The target was BAG family molecular chaperone regulator 1 (BAG1), a co-chaperone of Hsp70, and the binder was a nanobody.

Target sequence: MAVPGGSSALTVTVTYGNEKHSLQVASQEENSQPTVRDMAVLIEQVTGVPVSFQKLIYKGKSLKEMDQPLSTFGVKNGCKVMLIGKRKSPDEEAELKKLKDLETSVEQVAKKIEEINKELGGIQKDFLAKNLQTEALCQLDKRIKGTAEQFMKILEQIDAILIARTEKINQSNRMACQRTCSPA

Starting nanobody sequence: QVQLQESGGGLVQPGGSLRLSCAASGRTTIFSRNSWFRQAPGKEREFVAVAGSRPGRGFYADSVQGRFTVSRDDAKNTVYLQMNSLKPEDTAVYYCAIIELSVSYWEYWYWGQGTQVTVSS

A model of the two together, with the target as the first chain:
């Protein structure tokens, strides 16, 4: 094996519509091969297309495995990779943030449900006196009802996003339809 | 992959009723919703209804509010559009659709092939 001491950069031409970008893709870690993620990060810096919006095509194949080395797909110096993706707009940033916040909220509700299930299991197996079991169940009932209402509010927020996007496709039919009306 | 199949279309007289069905195959998430669209000859496709998350909750275009009702049968993975007090202007091909969003901000639409509804005397 050759002595480690230098990383090699991979020169790739990225095409994005009428634009061509020559990139020097290097691994972020020493003695590692550059990955799809390393290239995607550089593409975002140069083109403004966020990593999550990128579809990278090489020889008809989509480069989906972000942590795989580019060499795994046969990408070498001088190769061309096609970028498909939309530059981020302020409105789309806000919608993505809302979606991420909602996912976090769903995780929080899931954890509350797990805690409630464990506590219920403990009451069912316990040696508590009947009056103490009754108080524990009363408090648990309040938590169940509160958690259920929290979940329904999250679902209503998701409703609002999806309804708005459904109405938006009706208003912006040509652009959104091309993206969403492709054959399956 | 989600596939959608509409059924229940047909010919009906004004004032009549029809119930459209949309059977779905495949898996969806809590970040997806079923909807109905329609397209009359020579016109652009238009929104009709979208099913909300609460049972019995739907959101409707003004032109069908009060006459159409969307509902779900989760056991059959099927969504319905009950159309009452039908008018000739309701004549169209009706499409079932699902919008799905993901963390990666992929907006995905699944569309059925459509079912014809004709309202004429």
């Amino acid at each position: 094996m050759a002595v480690p001491g230098g990383s090699s950069a991979l020169t790739v031409t990225v095409t994005y519509g009428n634009e061509k970008h020559s990139l020097q893709v290097a691994s972020q870690e020493e003695n590692s091969q550059p990955t799809v993620r390393d290239m995607a990060v550089l593409i975002e810096q140069v083109t403004g297309v966020p990593v999550s919006f990128q579809k990278l095509i090489y020889k008809g194949k989509s480069l989906k495995e972000m942590d795989q080395p580019l060499s795994t797909f046969g990408v070498k110096n001088g190769c061309k990779v096609m970028l498909i993706g939309k530059r981020k707009s302020p409105d789309e940033e806000a919608e993505l943030k809302k979606l991420k916040d909602l996912e976090t909220s769903v995780e929080q509700v899931a954890k509350k449900i797990e805690e409630i299930n464990k506590e219920l299991g403990g009451i069912q197996k316990d040696f508590l006196a009947k009056n103490l079991q009754t108080e524990a169940l009363c408090q648990l009932d309040k938590r169940i009802k509160g958690t259920a209402e929290q979940f329904m509010k999250i679902l209503e927020q998701i409703d609002a996003i999806l309804i708005a996007r459904t109405e938006k496709i009706n208003q912006s039919n040509r652009m959104a339809c091309q993206r969403t009306c492709s054959p399956a | 992959q989600v596939q959608l199949q509409e059924s229940g279309g047909g010919l009906v007289q004004p004032g009549g009723s029809l119930r459209l069905s949309c059977a779905a195959s495949g898996r969806t998430t809590i970040f997806s919703r079923n909807s109905w669209f329609r397209q009359a000859p020579g016109k652009e496709r238009e929104f009709v209804a979208v099913a909300g998350s609460r049972p019995g909750r739907g959101f409707y275009a003004d032109s069908v509010q009060g006459r159409f009702t969307v509902s779900r049968d989760d056991a059959k993975n099927t969504v319905y559009l009950q159309m009452n007090s039908l008018k000739p202007e309701d004549t169209a091909v009706y499409y079932c659709a699902i919008i799905e969003l993901s963390v990666s901000y992929w907006e995905y639409w699944y569309w059925g092939q459509g079912t014809q509804v004709t309202v004429s005397s």

The site was a largely helical surface spanning target residues E92 to V106 and F151 to N170, where leucines and isoleucines lay among charged, mostly acidic, side chains. Both chains were numbered sequentially, without an antibody numbering scheme. All structures and outcomes were computed, so they are predictions of binding and not measurements. Every mutation was in the nanobody, and each mutant was compared with the working design, the best one up to that point, which was initially the starting sequence.

The first mutant, S to H at position 104 in CDR3, left predicted binding essentially unchanged. The serine had only grazed target S52 and F53, and the histidine found no lasting partner.

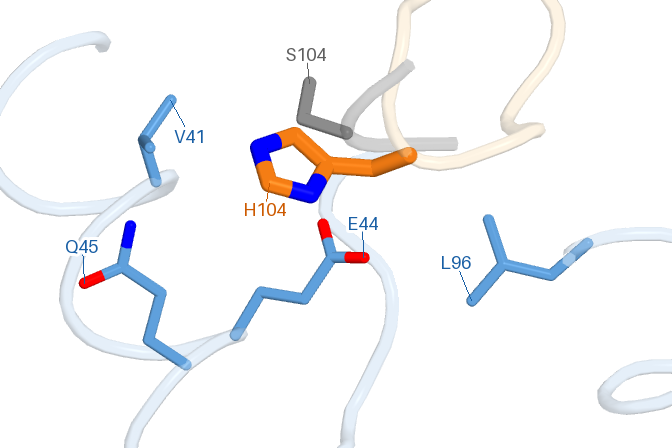
S to H at position 104 near target V41, E44, Q45 and L96, with the old binder overlaid on the new pose and, as in all close-ups, the old side chain gray, the new one orange and target residues blue. In every panel, a dashed line is a polar contact in that particular model; the text goes by what most predictions agree on, which may be fewer bonds.

Combining G to S at position 52 in CDR2 with W to Y at position 109 in CDR3 gave about the same rank. The serine added a hydrogen bond to target D159, while the tyrosine only brushed the target, giving up the tryptophan's packing against T166 and I169. The pose shifted, and a gain at one position may have offset a loss at the other.

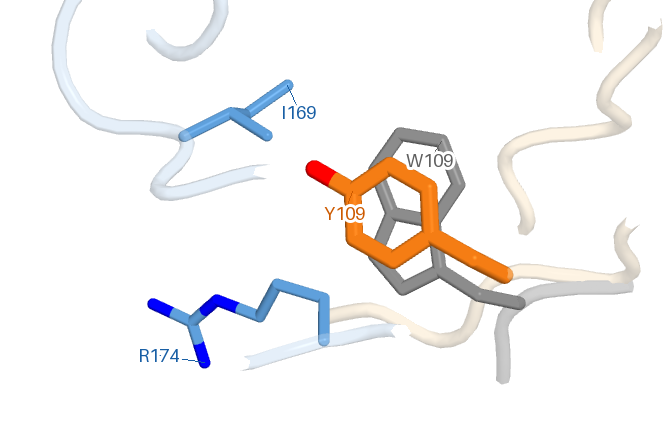
W to Y at position 109 with target I169 and R174, the old binder overlaid on the new pose.

Changing S to L at position 53 in CDR2 was predicted to weaken binding. The serine had hydrogen-bonded to target D159 through both its side chain and its backbone. Leucine kept the backbone bond and the contact with target L155, but had no hydroxyl to offer the carboxylate. Binder R33 also lost its hydrogen bond to the L155 backbone, so the cost probably lay in these polar contacts.

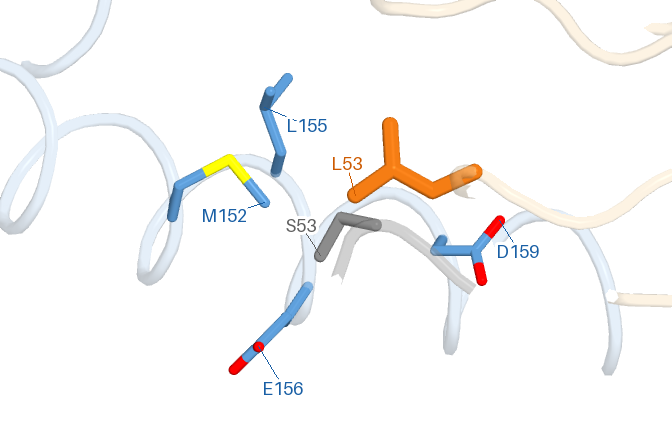
S to L at position 53 with target M152, L155, E156 and D159.

The calculation was indifferent to S to L at position 104. Like histidine, leucine made no persistent contact with the target.

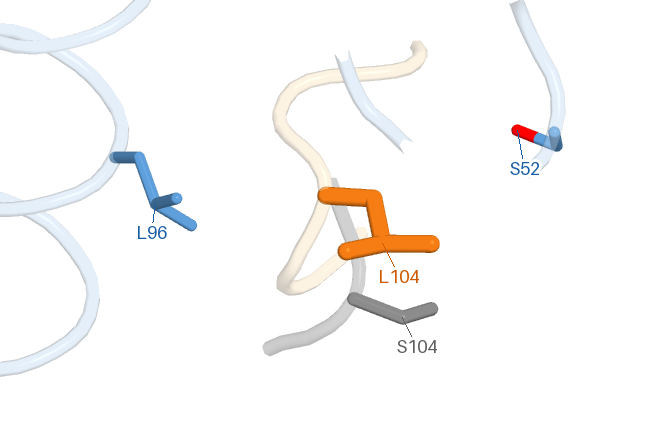
S to L at position 104 with target S52 and L96.

The mutation W to R at position 109 was predicted to destabilize the complex. The indole had rested against target T166 and I169, whereas arginine held no stable contact. The pose moved, and binder F37 and V50 lost their contacts with target T166 and I163. A flexible, charged chain was apparently a poor substitute for a broad ring on this uncharged patch.

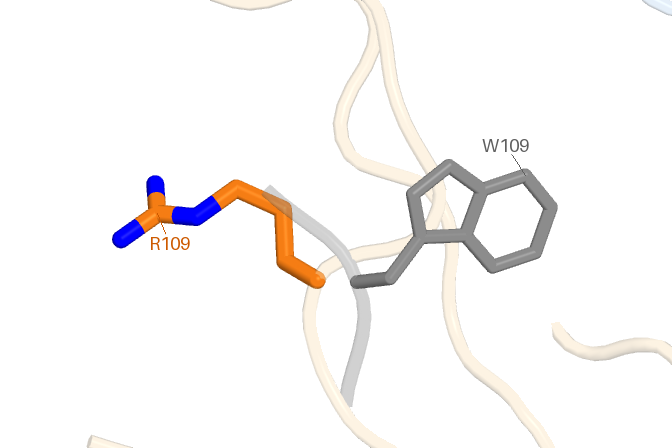
W to R at position 109, the old binder overlaid on the new pose, with no target residue near enough to be drawn.

A mutant carrying S to L at position 35 in CDR1 and L to P at position 101 in CDR3 ranked level with the working design. The new leucine made fuller contact with target T166, and the proline lay against target L99 and L162 instead of L162 and R165. In the shifted pose binder F37 and W109 lost T166, which suggested that packing had been redistributed with little net gain.

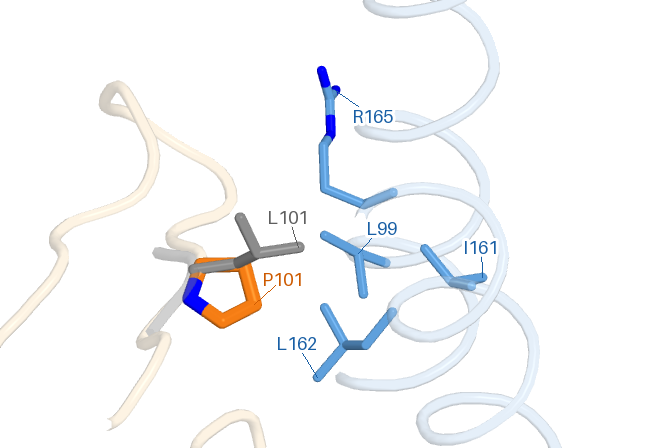
L to P at position 101 with target L99, I161, L162 and R165.

Predicted binding was also similar with R to P at position 54 in CDR2 and V to L at position 103 in CDR3. Proline kept the contact with target M152 but forfeited salt bridges to E149 and E156. Leucine extended the valine's contact with target E103 to L99 and K100. Target D159 gained a salt bridge from binder R57 and lost the side-chain hydrogen bond from binder S53.

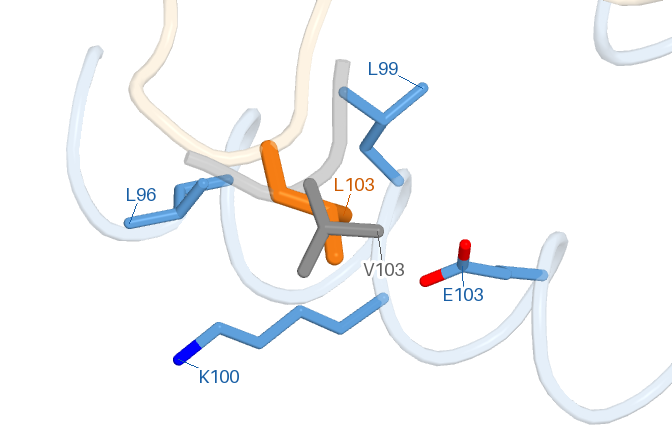
V to L at position 103 with target L96, L99, K100 and E103.

Pairing R to P at position 54 with S to K at position 104 made no appreciable difference to the rank. The same salt bridges disappeared, and the lysine did not engage the target. With no new contact to compensate, those bridges appeared to contribute little, as is common for exposed ion pairs.

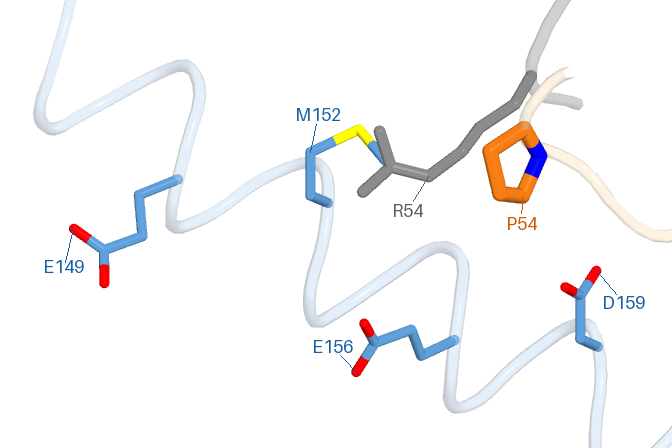
R to P at position 54 with target E149, M152, E156 and D159.

The mutation Y to K at position 105 in CDR3 was neither favored nor disfavored by the calculation. The tyrosine had lain across target E92, E95 and L96, and the lysine formed no steady interaction, even with the glutamates. The contacts did not explain why this loss was tolerated.

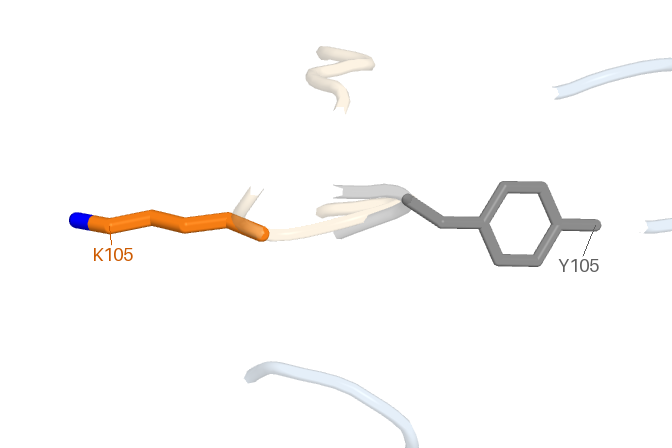
Y to K at position 105, the old binder overlaid on the new pose, with no target residue within drawing range.

Together, G to S at position 52 and V to S at position 103 were predicted to strengthen binding. Binder S52 again hydrogen-bonded to target D159. Where valine had merely leaned against target E103, serine bonded to it through side chain and backbone and also touched K100. Binder F31, F59 and L101 gained contacts with target V106, E167 and L99, respectively. Small hydroxyl donors plausibly suited both carboxylates, although neither mutation was tested alone. Both were carried into the new working design.

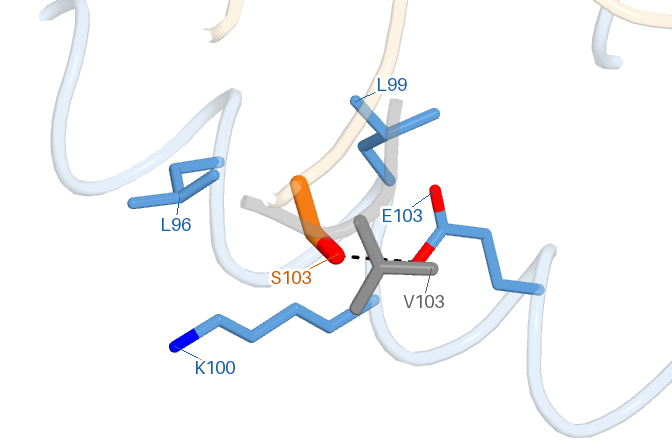
V to S at position 103 with target L96, L99, K100 and E103, the old binder overlaid on the new pose.

Predicted binding was weaker after S to D at position 53 and S to E at position 103. The aspartate still touched target L155 but lost the hydrogen bonds to D159, and the glutamate lost hold of target K100 and E103 as the pose shifted. Each mutation replaced a donor with a negative charge beside a target carboxylate, so repulsion was a likely cause, though their shares could not be separated.

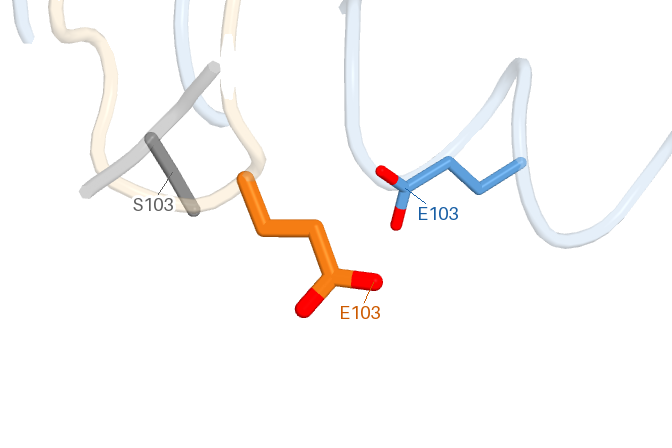
S to E at binder position 103 with target E103, the old binder overlaid on the new pose.

The mutation L to M at position 101 was predicted to stabilize the complex. Methionine kept the leucine's contacts with target L99, I161 and L162 and also reached R165, while binder F47 and V50 gained contacts with target E167 and T166. A longer, unbranched chain probably fitted this hydrophobic surface between the helices more closely. The mutant became the working design.

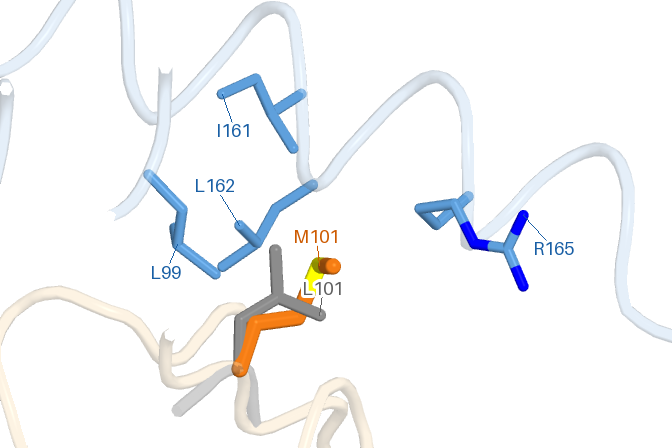
L to M at position 101 with target L99, I161, L162 and R165, the old binder overlaid on the new pose.

Exchanging I to L at position 99 in CDR3 hardly altered the rank. Both isomers lay against target L162, and the leucine's additional contact with R165 brought no evident benefit.

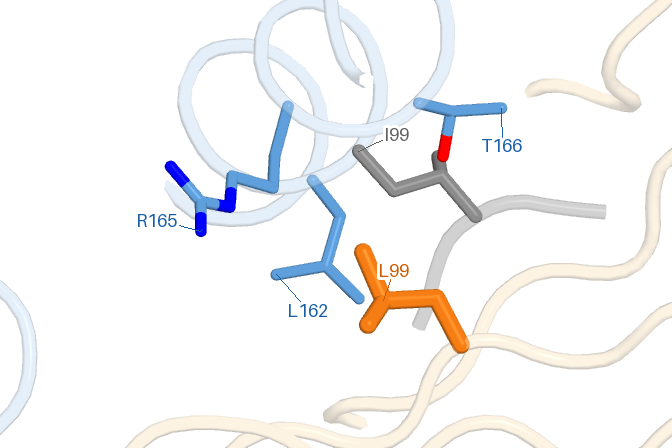
I to L at binder position 99 with target L162, R165 and T166.

The CDR1 pair S to R at position 32 and S to R at position 35 was strongly disfavored by the calculation. The serines had lightly touched target L162 and T166, respectively. The mutant could not be placed reliably on the target, so its contacts were unknown. Two long, charged chains may have crowded this part of the interface, but either could have been responsible.

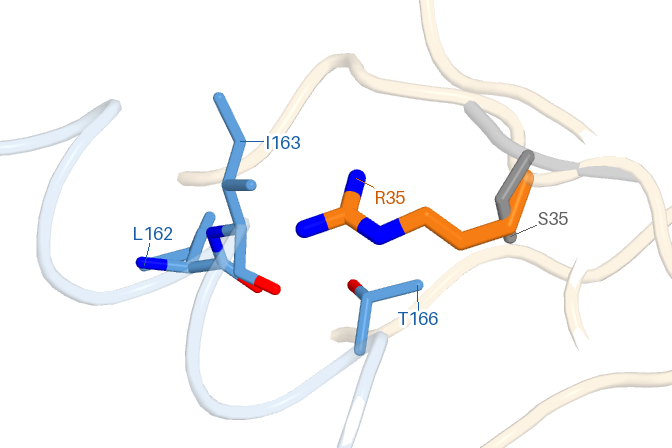
S to R at position 35 with target L162, I163 and T166, the mutant overlaid on the earlier design's pose.

With F to V at position 59 in CDR2, predicted binding stayed about the same. Valine maintained the contact with target I163 and added E167, although binder S52 lost its hydrogen bond to target D159. An aromatic ring seemed unnecessary here.

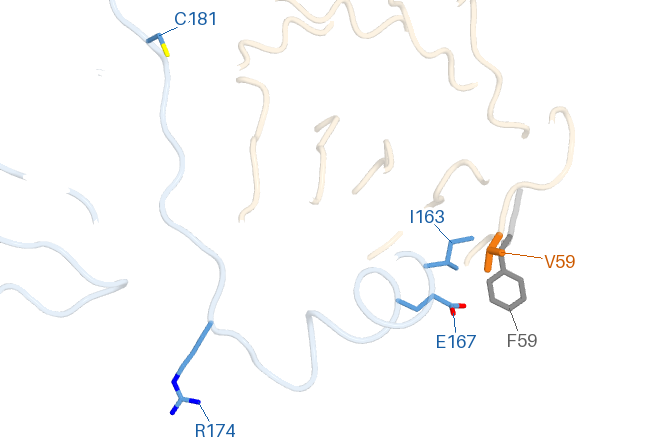
F to V at position 59 with target I163, E167, R174 and C181.

The mutation S to Q at position 104 had no clear effect on the rank. Neither residue held a contact with the target, in keeping with the earlier mutants at this position.

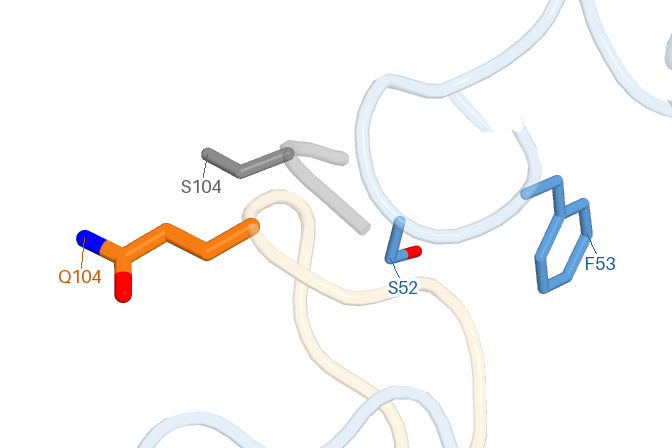
S to Q at position 104 with target S52 and F53.

A mutant with I to V at position 30 in CDR1 and S to T at position 52 ranked alongside the working design. The shorter valine retained target V106 but no longer reached F151 or I158, and threonine only skimmed target D159 and I163, without the serine's hydrogen bond. The unchanged rank suggested that these contacts were dispensable in this background.

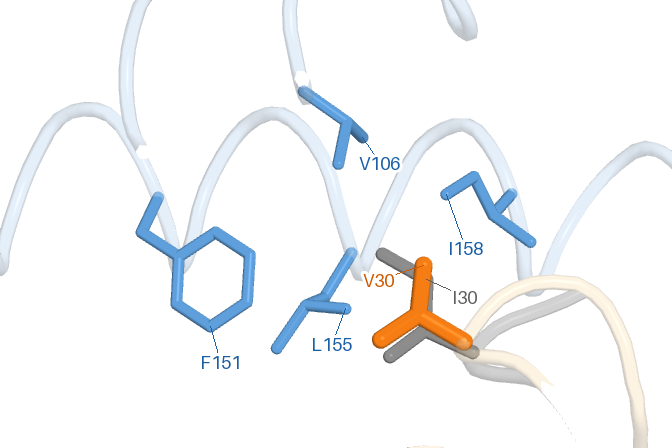
I to V at position 30 with target V106, F151, L155 and I158.

Changing W to D at position 106 in CDR3 was predicted to weaken binding. In the working design the tryptophan covered target E92, E95, L96 and R165, much of the patch that binder Y105 had occupied at the start. Aspartate only grazed target F53, the pose shifted, and binder M101 lost its contact with target I161. Removing a large ring and bringing a negative charge near two glutamates could both have contributed.

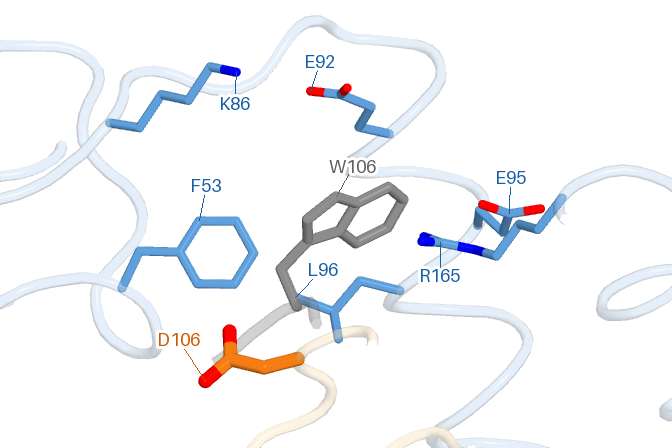
W to D at position 106 with target F53, K86, E92, E95, L96 and R165.

The best design overall carried G to S at position 52, L to M at position 101 and V to S at position 103. It ranked far higher than the starting nanobody, and its interface was modelled with moderate confidence.

Final nanobody sequence: QVQLQESGGGLVQPGGSLRLSCAASGRTTIFSRNSWFRQAPGKEREFVAVASSRPGRGFYADSVQGRFTVSRDDAKNTVYLQMNSLKPEDTAVYYCAIIEMSSSYWEYWYWGQGTQVTVSS

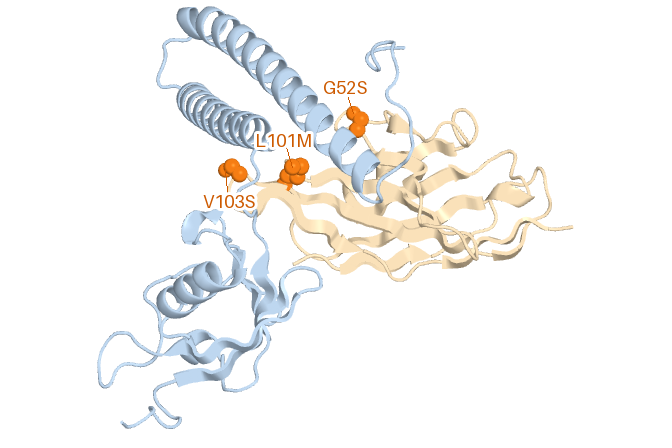
The whole final complex, with the target pale blue, the binder pale orange and the side chains that differ from the start as orange spheres.

For this target, the predictions favored hydrophobic packing flanked by small hydrogen-bond donors. Methionine was preferred to leucine at binder position 101, against target L99, I161, L162 and R165. Serine at position 53 suited target D159, and serines at 52 and 103, facing target D159 and E103, were favored as a pair, although the bond from position 52 could be lost without clear cost. Large aromatic rings suited position 106, over target E92, E95 and L96, and position 109, over target T166 and I169. Binder F31, F37 and F47 and the salt bridges from R33 to target D159 and from E107 to target R165 also lined the interface, but were never mutated. Positions 30, 54, 59, 99, 104 and 105 tolerated the changes tried. The predictions argued against leucine at 53, acidic residues at 53 and 103 together, aspartate at 106, arginine at 109 and, most strongly, paired arginines at 32 and 35.